# Side-chain swaps in a minibinder against a 5'-deoxynucleotidase

Target, a 5'-deoxynucleotidase (possibly one domain of it) from unclassified Planctomycetota: MTTLDRLLTLLALDSLPRTGWLQAGVPAPESVAAHSLGVALVAIATADRVAPPLDVDRCVALCIVHDAPEALLGDMPRAASRLLPEGAKRAAEKGAAVELLGSAERVAAQRWAEYAQGVTREARFARACDKLHLGLRALGYARAGLGELTDFSRGVDELDCGEFEPLEQLRAELSAALRERLDRR

Starting binder, 66 residues: GIKSRRAAQLLRYNAEQSAQIERQAPKYYPGFDAEDRRRLRRAVRAERREVVRQARKLLREEAAEQ

Structure prediction before any mutation:
């Protein structure tokens, strides 16, 4: 598969709606591409305040590519993925990532694998940004009067961002804003 | 009205996403067999039922506003 073919396939991320929002009753929700950009924006807005310092550009790259396999697989609902054999989703994502991002020496493949493994500080940071962006988007939908969002508010309440102080500050603000908005619905 | 349009959008996007998932899973999930296909279809149908519930809620809300 050429680089052009891979990039053409990755365009599908722009037309893939996020499954969790559909289940919450949010019509025409953000695409996977919009989600990935939003996660990267959370990262770039907060990463430079983390101590000891993170590689900010690496964090952003992790965020951009983290859902690339969904261009082939779709955004499988969490409940559906739990019904498949253990490790099946990870194996499918790895196969799709190789097809879309190339072999292991390519930077895009390395960033995706780093995010998937979740071992480096940058990967843990990017994964926390992913979960916080979910809360941020939920707040946006709640302000627009869209969806049933209590599960997302609870997710923000239960999230542990303590490793990264700027993210924990954001999490607490999101938690308070979501509780206030949803109690008023 | 606007809520009936939102209900139609929910159903259309859910159907498109479900079709992609069912089409692609056999290609990428290792050892994907008939039991896995049944499990996936059950999960996709359960998700659709929840989306239908949300769509009906929007329609009921619009009717109550009139």
């Amino acid at each position: 598969m050429t680089t052009l073919d891979r990039l053409l396939t990755l365009l599908a991320l722009d037309s893939l709606p996020r499954t969790g929002w559909l289940q919450a009753g949010v019509p025409a929700p953000e695409s996977v591409a919009a989600h990935s950009l939003g996660v990267a924006l959370v990262a770039i807005a907060t990463a430079d305040r983390v101590a000891p310092p993170l590689d900010v550009d690496r964090c952003v790259a992790l965020c951009i590519v983290h859902d690339a396999p969904e261009a082939l697989l779709g955004d499988m609902p969490r409940a559906a993925s739990r019904l498949l054999p253990e490790g099946a989703k990870r194996a499918a994502e790895k196969g799709a990532a190789v097809e879309l991002l190339g072999s292991a020496e390519r930077v895009a493949a390395q960033r995706w694998a780093e995010y998937a493994q979740g071992v480096t500080r940058e990967a843990r940071f990017a994964r926390a940004c992913d979960k916080l962006h979910l809360g941020l988007r939920a707040l946006g939908y709640a302000r627009a009067g869209l969806g049933e969002l209590t599960d997302f508010s609870r997710g923000v309440d239960e999230l542990d961002c303590g490793e990264f102080e700027p993210l924990e500050q954001l999490r607490a603000e999101l938690s308070a804003a979501l509780r206030e908005r949803l109690d008023r619905r | 009205g606007i809520k009936s349009r939102r209900a139609a959008q929910l159903l259309r996007y859910n159907a498109e996403q479900s079709a992609q998932i069912e089409r692609q899973a056999p290609k990428y999930y290792p050892g994907f067999d008939a039991e896995d296909r049944r499990r996936l279809r059950r999960a996709v149908r359960a998700e659709r039922r929840e989306v239908v519930r949300q769509a009906r809620k929007l329609l009921r809300e619009e009717a109550a506003e009139q």

The binder's two helices and connecting loop cover two main stretches of the target. One runs from L16 to P29, with E148 nearby. The other runs from E70 to E99 and presents a largely nonpolar surface that includes L72, L73, M76, L83 and L84.

All structures here are computed, and every gain, loss or lack of change is likewise an estimate rather than a measurement. Each mutant is compared with the template, meaning the best design up to that point.

## A43G

Replacing alanine with glycine in the binder's second helix is predicted to improve binding greatly. A43 rests against target A80, whereas G43 only grazes A79, A80 and L83. Two contacts appear nearby: binder R42 meets target L83, and binder E47 meets target T19.

Glycine usually costs a helix some stability, but losing the methyl group may let this one settle more snugly against the target. This mutant becomes the template.

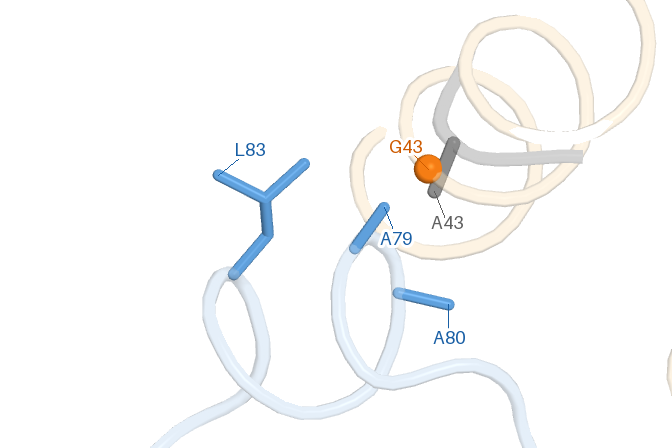
A43G beside target A79, A80 and L83, with the old side chain in gray, the new residue in orange and the target's residues in blue. These views use one predicted model apiece and draw its polar contacts as dashes; the text follows the consensus of the predictions, so the two can differ.

## R42K

Predicted binding is about the same with lysine at the neighboring position. Both side chains lie against target L83, presumably through their aliphatic stems. Binder Q24 loses its hydrogen bond to the backbone of target L72 without evident cost. The template keeps R42.

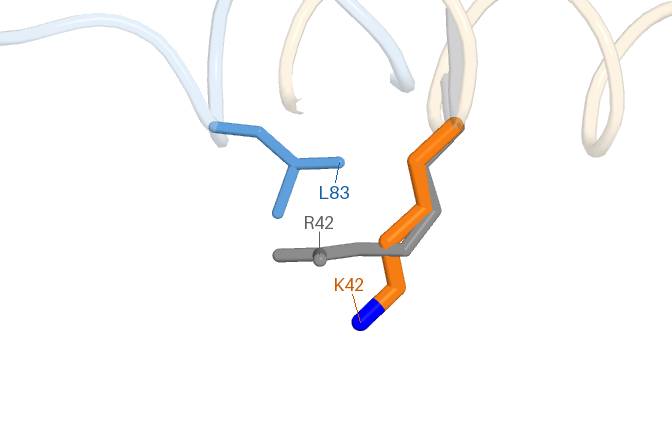
R42K next to target L83.

## Q54E

This swap, late in the second helix, is predicted to impair binding severely. Q54 fits against target A24, G25 and E148 and hydrogen-bonds to E148. E54 does none of this and merely brushes target Q23. Farther away, binder Q17 and Q24 lose their hydrogen bonds to target T19 and L72, respectively, and binder E47 leaves T19.

Glutamate has nearly the shape of glutamine, but it trades an amide donor for a negative charge. Repulsion from target E148 probably shifts the whole binder. Q54 stays.

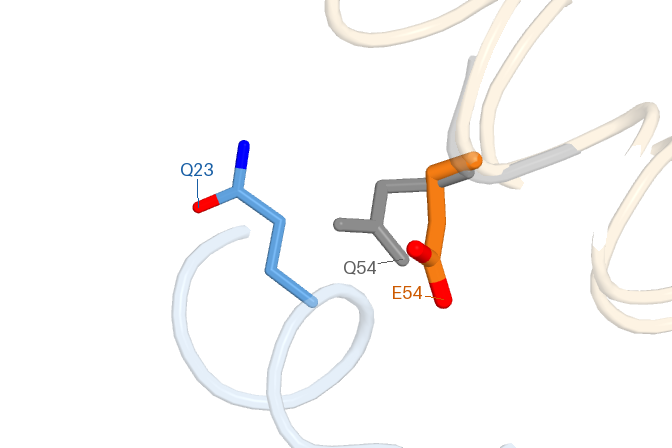
Q54E near target Q23, with the old binder superimposed on the new pose.

## Y13L

In the first helix, leucine in place of tyrosine is predicted to improve binding. Y13 touches target P17, L22 and A28. L13 keeps the first two, and binder Q9 takes over the contact with A28, although binder Q24 loses its hydrogen bond to target L72.

A compact aliphatic side chain may suit this nonpolar patch better than a bulky phenol does. L13 is carried forward.

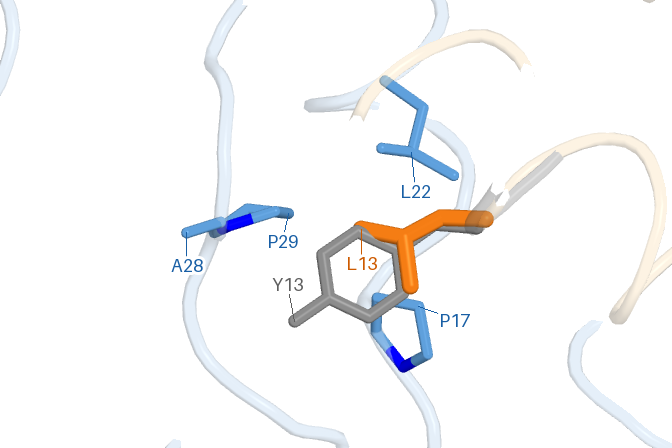
Y13L among target P17, L22, A28 and P29.

## Q20F

Phenylalanine two turns farther along the first helix is predicted to improve binding. Q20 only skims target L16 and the stretch from E70 to G74, while F20 sits firmly against L16, L72, L73 and G74. Binder Q24 regains its bond to the target backbone, and binder L13 slips off target P17.

The ring probably covers leucine surface that the polar glutamine leaves poorly buried. F20 joins the template.

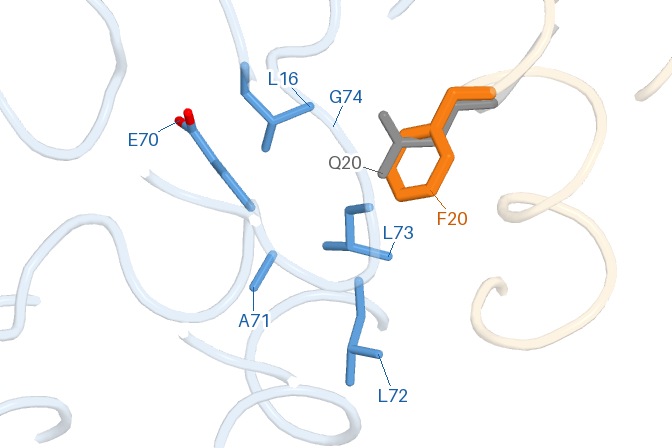
Q20F with target L16 and E70 through G74.

## N14H

Histidine at this first-helix position has little predicted effect on binding. Like asparagine, it makes only glancing contact with target L22, so the position seems peripheral. Binder Q17 gains a contact with target P17 to no clear benefit, and N14 remains.

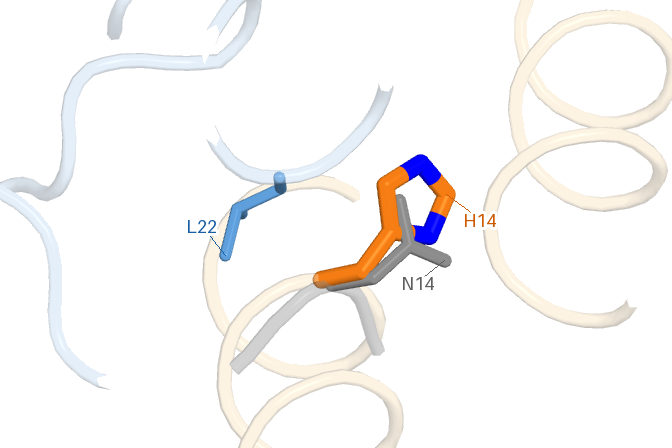
N14H beside target L22.

## F20D

Putting aspartate at position 20 is predicted to impair binding. The ring's contacts with target L16, L72, L73 and G74 disappear, and D20 finds no lasting partner. Binder I21 also leaves target G74, and binder Q24 loses its bond to target L72.

A short, charged side chain is likely a poor match for a leucine-rich patch, since it covers little surface and is costly to remove from water. F20 is retained.

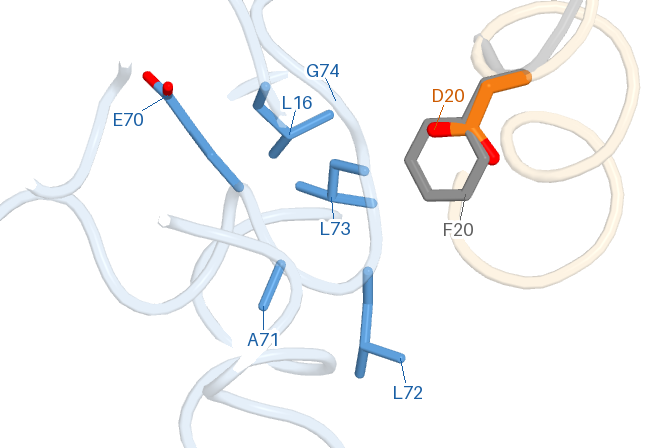
F20D facing target L16 and E70 through G74.

## D36E

Lengthening this acid early in the second helix leaves predicted binding essentially unchanged. Either residue leans on target P85, and the extra methylene reaches no new partner. The template keeps D36.

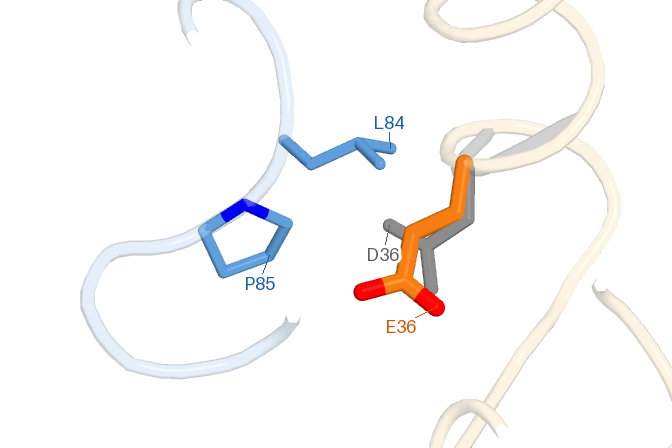
D36E alongside target L84 and P85.

## F20Y

With tyrosine at position 20, the mutant is predicted to bind about as well as the template. Y20 holds on to target L16 and G74, gives up packing with L72 and L73, and hydrogen-bonds to the backbone of A71. Binder R39 also picks up target L84.

The gains may offset the lost packing. Taken with the glutamine and aspartate results, this suggests that the patch prefers a large ring, with or without a hydroxyl. F20 stays.

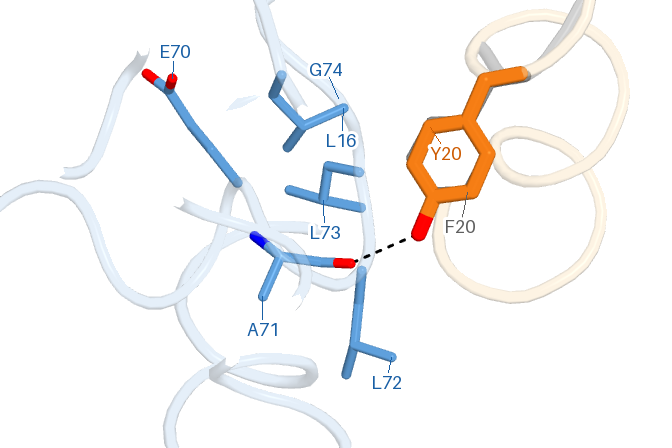
F20Y against target L16 and E70 through G74.

## Y28V

Valine at the end of the first helix is predicted to be roughly neutral for binding. Y28 spans target L72, L73, A96 and E99 and hydrogen-bonds to E99, whereas V28 reaches only the two leucines. Binder F20 also loses target L73, and binder I21 loses target G74.

The contacts do not explain why these losses cost so little, though the retained leucine packing may be what counts. Y28 is kept.

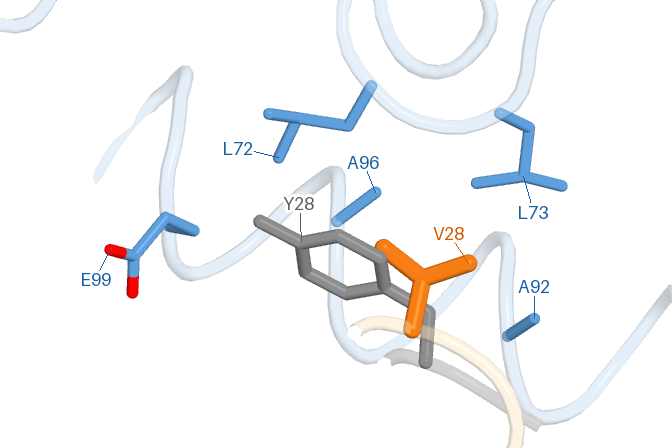
Y28V with target L72, L73, A92, A96 and E99.

## E47S

Midway along the second helix, serine is predicted to improve binding. E47 contacts target Q23 and P77, and S47 keeps only P77. Binder V51 now meets target Q23 and binder L40 reaches target L84, while binder I21 parts from target G74.

As at position 43, a smaller residue may let its neighbors seat better. Removing the charge could also help, and this mutant cannot separate the two effects. S47 enters the template.

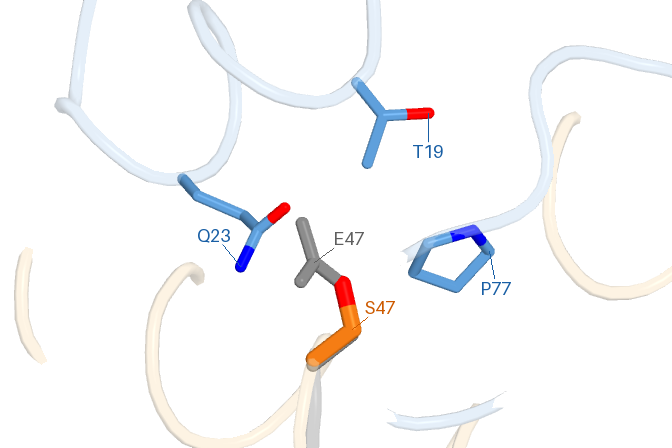
E47S near target T19, Q23 and P77.

## R6Q

Near the start of the first helix, glutamine makes no appreciable difference to predicted binding. It lies against target P27 as arginine does, which suggests that this contact needs no positive charge. R6 remains.

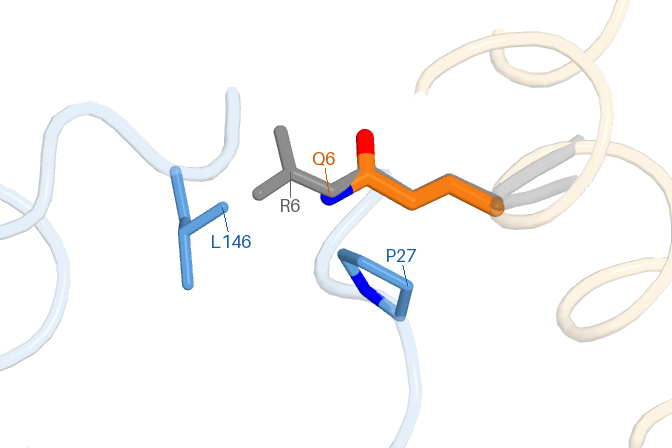
R6Q with target P27 and L146.

## K57Q

Predicted binding holds about level after this swap toward the end of the second helix. K57 touches target E148 and forms a salt bridge with it, while Q57 has no persistent contact.

Exposed salt bridges often add little because water competes for both charges, and binder R53 still pairs with E148. Either could account for the tolerance. The template keeps K57.

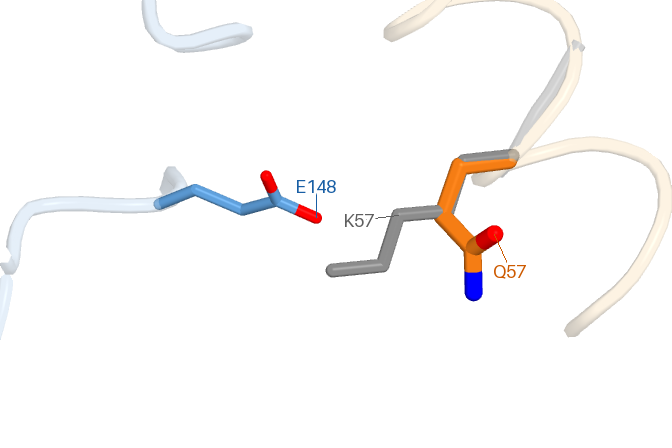
K57Q beside target E148.

## Q17E

An acid in the middle of the first helix is predicted neither to improve nor to impair binding noticeably. Q17 lies against target T19 and hydrogen-bonds to both T19 and the backbone of P17. E17 keeps the T19 bond and rests on P17 without bonding to it, but brings its charge close to target D75. Binder I21 gains target G74, and binder L40 loses target L84.

The surviving hydrogen bond may be why glutamate is tolerated better here than at position 54. Q17 stays.

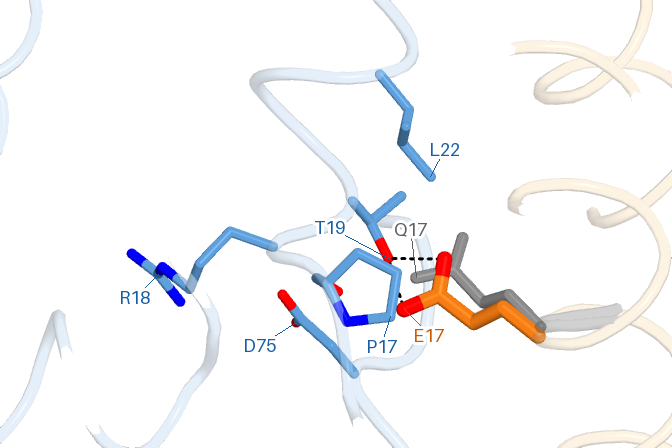
Q17E among target P17, R18, T19, L22 and D75.

## L40R

Arginine at this second-helix position is predicted to impair binding sharply. L40 nestles against target M76 and L84. The mutant cannot be placed reliably on the target, so its contacts are unknown.

A long, charged side chain plausibly cannot be accommodated against this hydrophobic surface. L40 is retained.

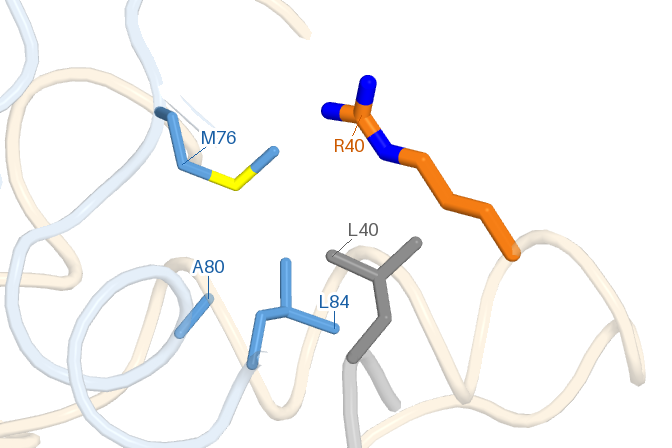
L40R with target M76, A80 and L84, the mutant overlaid on the template's pose.

## The resulting design and what the target wants

The best design combines A43G, Y13L, Q20F and E47S. It is predicted to bind far better than the starting binder, and its interface is modelled with confidence.

Final sequence: GIKSRRAAQLLRLNAEQSAFIERQAPKYYPGFDAEDRRRLRRGVRASRREVVRQARKLLREEAAEQ

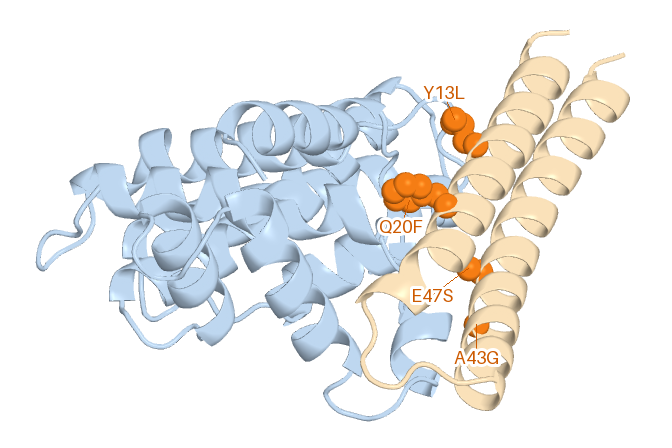
The final complex, with the target in pale blue, the binder in pale orange and the side chains that differ from the start as orange spheres.

The predictions favor a binder that covers the target's nonpolar patches: leucine at 40 against target M76 and L84, phenylalanine or tyrosine at 20 against target L16 and G74, and leucine over tyrosine at 13 beside target L22. They also favor a neutral amide at 54 to hydrogen-bond with target E148, and small residues at 43 and 47 along the second helix. Binder L10 and Y29 make broad contacts too, but no mutant tests them.

Binder positions 6, 14, 17, 28, 36, 42 and 57 each tolerate the one alternative tried, even where a hydrogen bond or salt bridge is lost. What the predictions advise against is charge at the apparent anchors: aspartate at 20 and, above all, arginine at 40 or glutamate at 54.